# Reading a minibinder's interface with a SWIM zinc finger protein

The surface this binder covers is a patchwork of helices and loops, rich in aromatic side chains and prolines, with a few charged groups among them. It belongs to a SWIM zinc finger family protein from Halobacteria, and the binder is a helical miniprotein of 92 residues.

Target sequence: MSRAERSWQPSNDLPGTVGGPSTLSMPDDWTLSTPWQRAQQESDDGGAINDAERIVSLSDGDDYHRVLWALKSRTLVAECDCQGYHYSDGWCAHVASLWWQWVRGQIVVAHLDTGREYPAPPAWLRLDDDPTAYDHLPPAQLDAYLACDLGSFGVREFARYTDRAAGTIGNLLTDARKKTEGRL

Starting binder: SSLNFLLFLKIGLEENELYSDDPEKKAIRLKMLIAGVIAQVGRILSNPKALAEFSPEQRERIRELYRQIRESTDPEERKRLAIQIIEVILER

The two are predicted to dock like this:
């Protein structure tokens, strides 16, 4: 199932009440958990409904759920309609499956504020409640800094990738570098 | 605390060749994954609570690998170094 047609602007129709964990906290022995084992063993026959919602349909039986799976601000917006998600600390098999698929590059995940798609969990994603070294940068500056200064994107390359002017990326980097001096 | 994001980044790096047949798409994703490792290691190095989980010797190894990856311009070397940093951190 493909993404919805973009002429209607997906972010305009997305519920403003999207909720889920602001961080992803894995159990200490996450590789032994049943949800994680299912995520790795079962294929997913589902697909995207829109920029924020997907169907996850795991191959073992009739396990079919609607799952919220998108980026917003610096966090992963995640919520599954299954009981395991709501009563077991959020890592049901469906959420784990989408995370596994994303890590492996099998899905892309949209950012609800910018419309950008991410083929891997982005470097700025908050996964713990602990402070991060990069909380001092606004999102656009952080994105450019991580991609260009740390990730070795060329400025023009990143500008093309993000559909932005190279001058805009250059300005973001100048600001980010200034704010980052002495912090790392 | 849990450092599971780094384990997932390692898996992503190791399987990046499976992501796409398009060399340009694979290169872009590889850069994103490496940036993720560098950012996560930077978070650890800036957080005294996280650093307290490592011996002084482990901290020195992490800092040296972090320096090397940031100075490297070779994508395959950067990938190797990123995996090495993760392995040091996860072995603690």
């Amino acid at each position: 199932m493909s993404r919805a047609e973009r002429s209607w602007q997906p972010s305009n129709d997305l519920p403003g009440t999207v909720g889920g964990p602001s961080t992803l906290s894995m159990p200490d022995d996450w590789t032994l958990s049943t949800p994680w084992q299912r995520a790795q063993q079962e294929s997913d026959d589902g697909g995207a409904i829109n920029d924020a919602e997907r169907i996850v349909s795991l191959s073992d039986g009739d396990d079919y759920h609607r799952v919220l799976w998108a980026l917003k601000s610096r966090t992963l917006v995640a919520e599954c309609d299954c009981q395991g998600y709501h009563y077991s600390d959020g890592w049901c098999a469906h959420v784990a499956s989408l995370w596994w698929q994303w890590v492996r590059g099998q899905i892309v995940v949209a950012h609800l504020d910018t419309g950008r798609e991410y083929p891997a969990p982005p470097a700025w994603l908050r996964l713990d409640d602990d402070p991060t070294a990069y909380d001092h940068l606004p999102p656009a500056q952080l994105d450019a800094y991580l991609a260009c200064d740390l990730g070795s994107f060329g400025v023009r390359e990143f500008a093309r990738y993000t559909d932005r002017a190279a001058g805009t990326i250059g300005n973001l980097l100048t600001d980010a570098r200034k704010k980052t001096e002495g912090r790392l | 605390s849990s450092l599971n994001f780094l384990l997932f980044l390692k898996i992503g790096l190791e399987e990046n060749e499976l992501y796409s047949d398009d060399p340009e798409k694979k290169a872009i994703r590889l850069k994103m994954l490496i940036a993720g490792v560098i950012a996560q290691v930077g978070r650890i190095l800036s957080n005294p609570k996280a650093l307290a989980e490592f011996s002084p010797e482990q901290r020195e190894r992490i800092r040296e690998l972090y320096r090397q990856i940031r100075e490297s311009t070779d994508p395959e070397e950067r990938k190797r170094l990123a995996i090495q940093i993760i392995e040091v951190i996860l072995e603690r």

Every structure here, and every effect on binding, comes from computational prediction and has not been measured. Each trial makes one or two mutations in the baseline, the best binder so far, and is judged against it.

## Trial 1: Y19F and A39L

Binder Y19, in helix 1, rests against target G105 and P119. A39, in helix 2, only grazes target A123, Y134, L146 and L150. The pair of mutations is computed to be unfavorable.

F19 keeps the same partners, and L39 settles against target A123, Y134 and L146. These contacts do not explain the setback, and the trial cannot separate the two mutations.

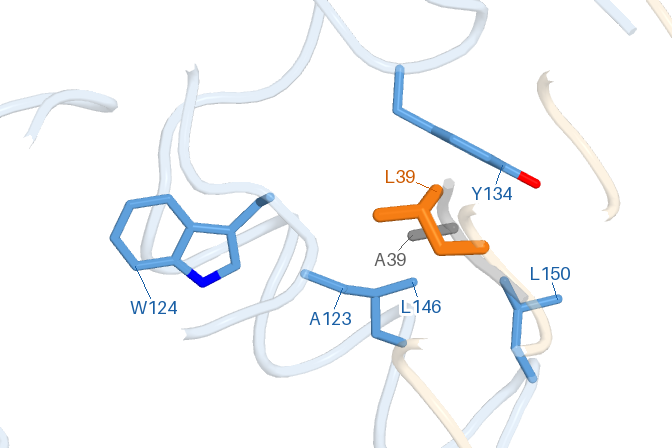
A39L, with the old side chain in gray, the new one in orange, and target A123, W124, Y134, L146 and L150 in blue. Here and below, any dashes link polar atoms that lie close in one sampled model; a bond that most other predictions lack is treated as absent in the text.

## Trial 2: E15R

E15, in the binder's first helix, forms a salt bridge with target R104. Reversing its charge is computed to be strongly unfavorable.

The binder can no longer be placed reliably on the target. A likely reason is that an attractive pair has become two positive charges facing each other.

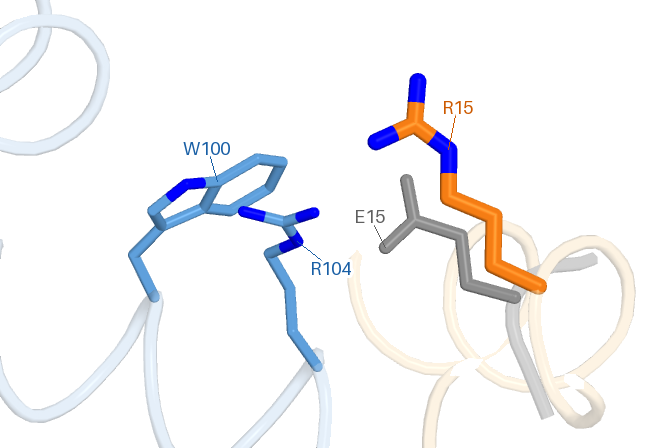
E15R laid onto the earlier design's pose, beside target W100 and R104.

## Trial 3: E24Y and A39T

Both positions lie in binder helix 2, where E24 has no lasting target contact and A39 sits loosely by target A123, Y134, L146 and L150. Together the mutations are computed to be favorable, and both enter the baseline.

T39 packs against target A123 and Y134, while Y24 still has no steady partner. Threonine may fill the space better, but an indirect effect of the tyrosine is also possible.

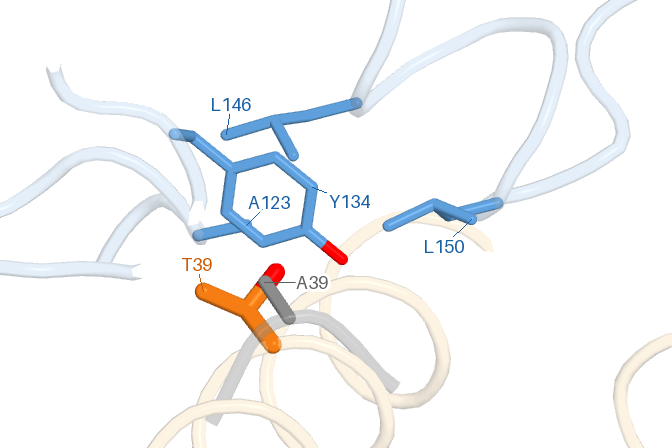
A39T among target A123, Y134, L146 and L150.

## Trial 4: R43E

In the new baseline, R43 of binder helix 2 leans on target T132. The swap to glutamate is computed to be roughly neutral, so arginine stays.

E43 forms a salt bridge with target R126, and binder M32 reaches target P122. Meanwhile, binder I28, I38 and T39 lose their packing against target F153, L150 and Y134, respectively. The gains and losses may cancel.

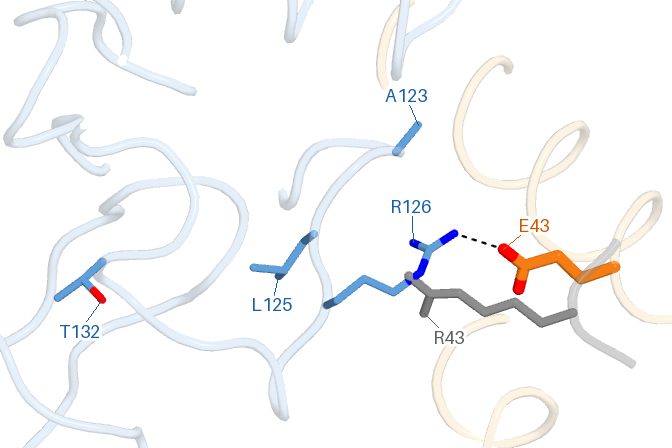
R43E with target A123, L125, R126 and T132.

## Trial 5: N4M and Y66L

Binder N4, early in helix 1, touches target M26 and W30 and hydrogen bonds to W30 and the backbone of P27. Binder Y66, in helix 4, has no stable contact with the target. This combination is computed to be highly unfavorable.

M4 keeps the packing but loses the hydrogen bonds. Binder R78 also loses its bond to target L150, although binder M32 gains target Y161. The missing polar contacts could be responsible, as could a disturbance of the binder's fold by Y66L.

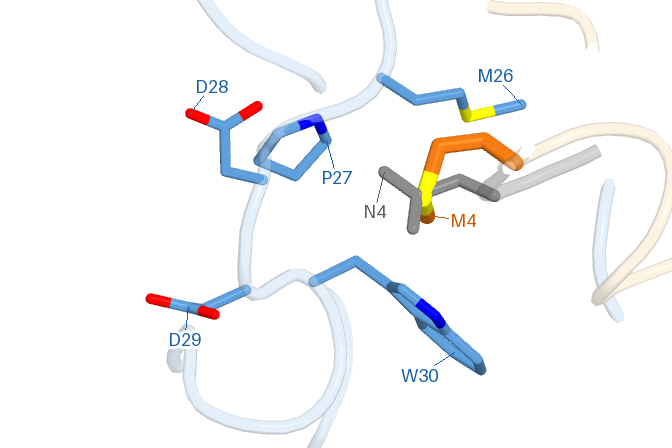
N4M beside target M26, P27, D28, D29 and W30.

## Trial 6: T39A and R43A

Binder T39 contacts target A123 and Y134, and binder R43 contacts target T132. Trimming both to alanine is computed to be unfavorable.

A39 holds only target Y134, A43 just brushes target A133, and binder N4 stops packing against target W30. Thinner packing is a plausible cause, though neither mutation can be singled out.

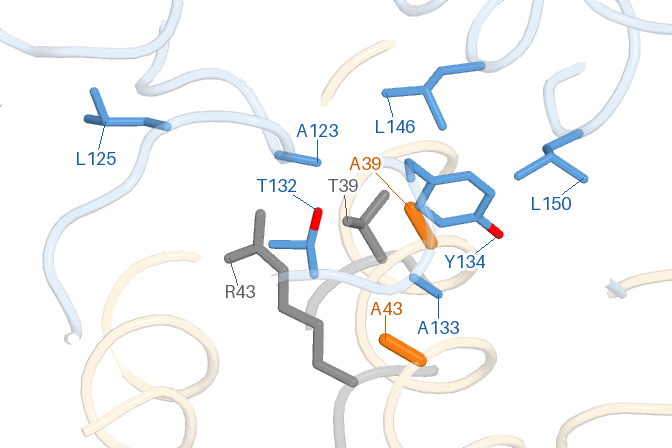
T39A and R43A near target A123, T132, A133 and Y134.

## Trial 7: I11M

I11, in binder helix 1, sits against target W100 and V103. Methionine here is computed to be very unfavorable.

No dependable bound arrangement emerges. Both residues are hydrophobic, so shape probably matters: compact, branched isoleucine may fit where a longer, more flexible chain does not.

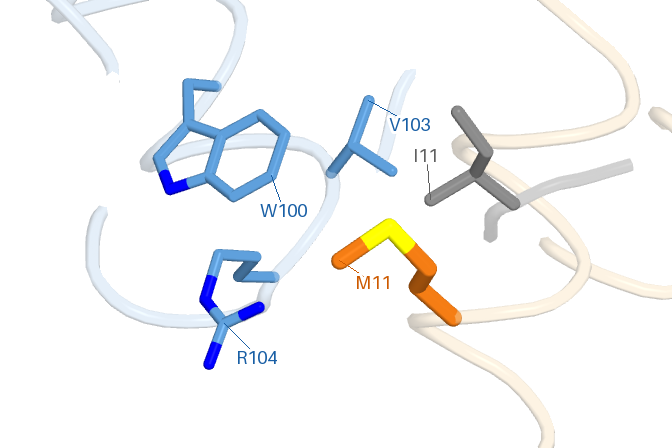
I11M with target W100, V103 and R104.

## Trial 8: M32K

From binder helix 2, M32 lies on target Y118 and P119. The lysine variant is computed to be unfavorable by a wide margin.

Its position on the target is uncertain. Lysine is about as long as methionine, but its charged tip is probably costly to bury against tyrosine and proline rings.

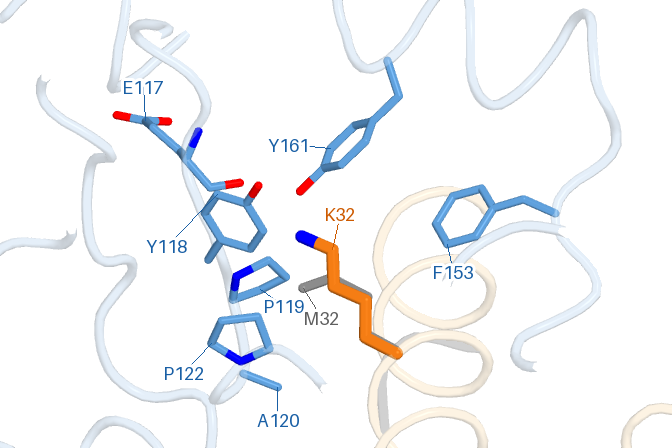
M32K laid onto the earlier design's pose, near target Y118, P119, F153 and Y161.

## Trial 9: Y19F

This time binder Y19, which touches target G105 and P119, changes alone. Removing its hydroxyl is computed to be unfavorable.

The ring keeps both partners, but binder N4 loses its hydrogen bond to target W30, and binder R29 no longer packs against target A120. The hydroxyl appears useful, although the local contacts do not show why.

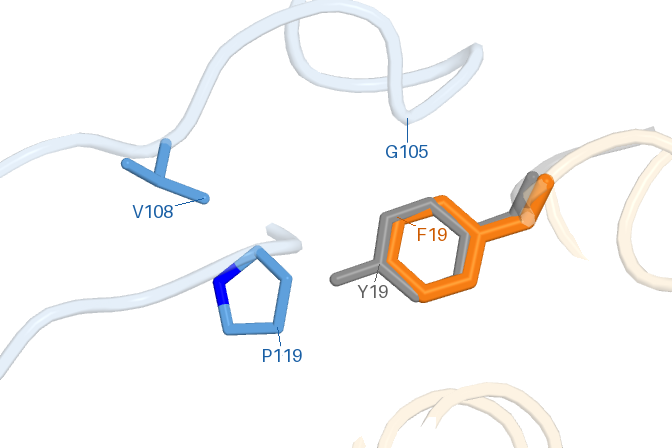
Y19F beside target G105, V108 and P119.

## Trial 10: R29M and T39Y

R29, in binder helix 2, hydrogen bonds to the target backbone at W102, V103 and P119, and lies against P119 and A120. Binder T39 touches target A123 and Y134. The double mutation is computed to be sharply unfavorable.

The prediction offers no trustworthy complex. Methionine cannot replace arginine's hydrogen bonds, and tyrosine may crowd position 39. Either or both could account for the result.

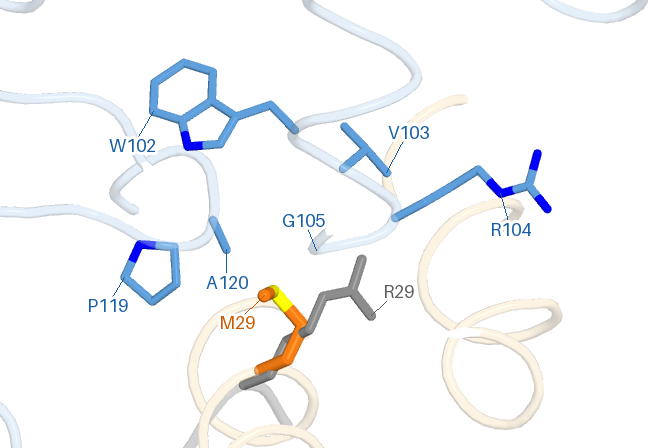
R29M with target W102, V103, R104, G105, P119 and A120.

## Trial 11: I11Y and R29P

These mutations alter binder I11, which meets target W100 and V103, and binder R29, which bonds to the target backbone. Their joint effect is computed to be strongly unfavorable.

Again the binder finds no convincing placement. Proline removes the hydrogen bond donors and may distort helix 2, while tyrosine may be too bulky at position 11. Their separate shares are unknown.

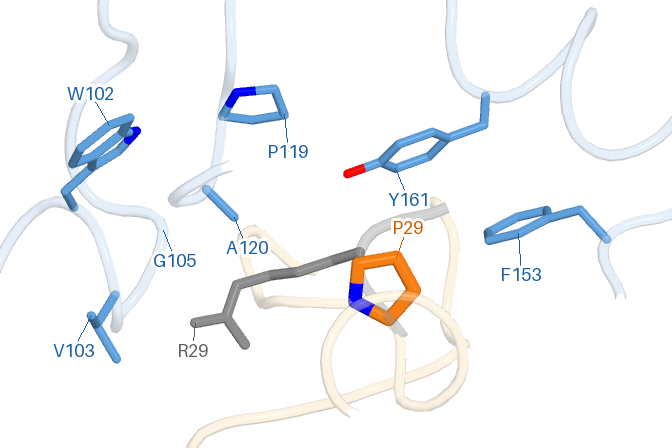
R29P near target W102, V103, P119 and A120.

## Trial 12: F8V

Binder F8, in helix 1, nestles among target M26, W30, W36, W99, W100 and V103. Shrinking it to valine is computed to be heavily unfavorable.

V8 reaches only target W99 and V103. New contacts from binder M32 to target Y161 and binder T39 to target L146 do not compensate. It seems to take a large side chain to span this tryptophan-lined pocket.

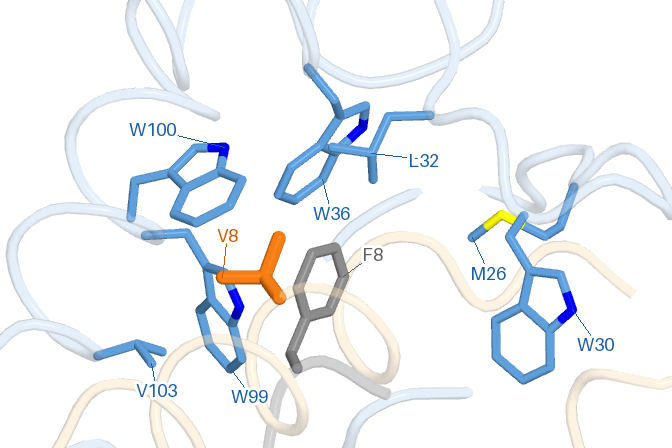
F8V among target M26, W30, W36, W99, W100 and V103.

## Trial 13: M32G

Glycine removes the side chain that binder M32 rests on target Y118 and P119. The change is computed to be very unfavorable.

The binding geometry becomes unclear. Glycine probably leaves a gap in the hydrophobic packing, and its flexibility may also loosen helix 2.

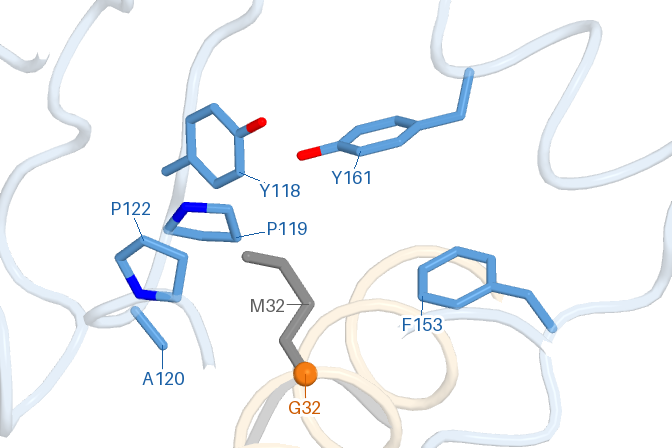
M32G laid onto the earlier design's pose, by target Y118, P119, F153 and Y161.

## Trial 14: R78K

R78, in binder helix 5, donates a hydrogen bond to the backbone of target L150. Lysine is computed to be favorable and joins the baseline.

K78 gives up that bond and lies against target S152. Elsewhere, binder K31 gains packing with target E157, and binder T39 with target L146. The slimmer side chain may let helix 2 settle more snugly while preserving the positive charge.

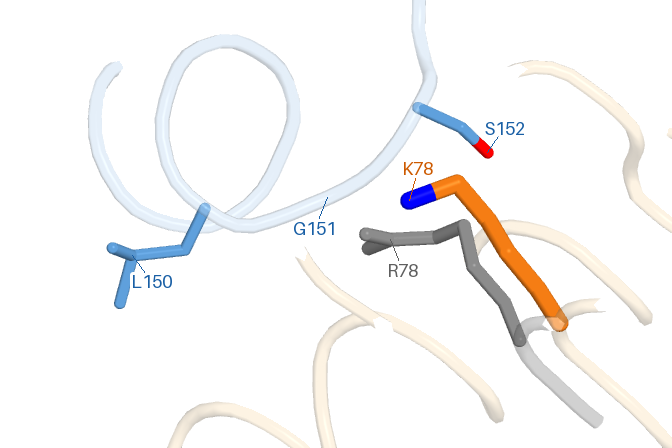
R78K beside target L150, G151 and S152.

## Trial 15: T39A

Binder T39 now touches target A123, Y134 and L146. Returning it to alanine is computed to make little difference, and the baseline keeps threonine.

A39 loses target Y134 but retains the other two. Binder S2 and N4 gain hydrogen bonds to target D128 and the M26 backbone, respectively, and binder F5 picks up target L127. Threonine looks dispensable here, which hints that E24Y mattered in trial 3 and R43A in trial 6, although those baselines differ.

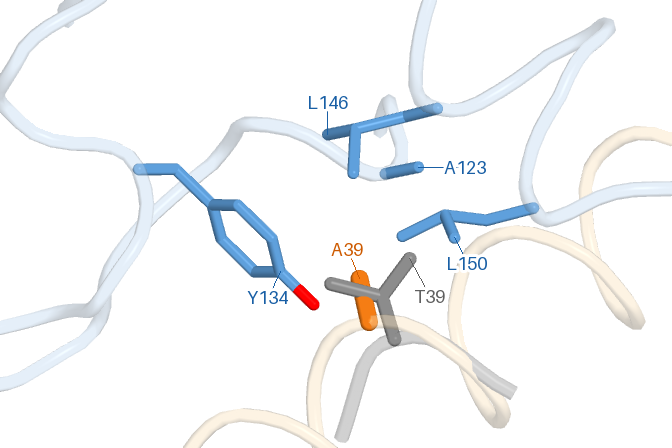
T39A with target A123, Y134, L146 and L150.

## The final design

The best design is the one from trial 14, carrying E24Y, A39T and R78K. It is computed to be far more favorable than the start, and its interface is predicted with confidence.

Final binder: SSLNFLLFLKIGLEENELYSDDPYKKAIRLKMLIAGVITQVGRILSNPKALAEFSPEQRERIRELYRQIRESTDPEEKKRLAIQIIEVILER

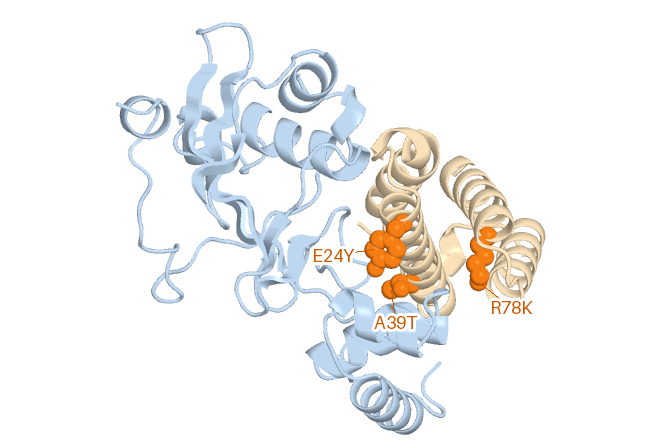
The whole final complex, with the target in pale blue, the binder in pale orange and the side chains that differ from the start as orange spheres.

## What this target wants from a binder

On binder helix 1, the predictions favor a large aromatic at position 8 for the target's tryptophan pocket, isoleucine at 11 against target W100 and V103, an acid at 15 opposite target R104, and tyrosine over phenylalanine at 19. On helix 2, they favor a long, uncharged side chain at 32 over target Y118 and P119.

The hydrogen bonding residues N4 and R29 of the binder also look worth keeping, though that evidence comes only from paired mutations. There is more freedom elsewhere on the binder: position 39 accepts threonine or alanine, 43 accepts either charge, and 78 does better with lysine than arginine.

The predictions argue against shrinking binder F8 or M32, putting a positive charge at 15 or 32, and assuming that a conservative swap at 11 or 19 is harmless.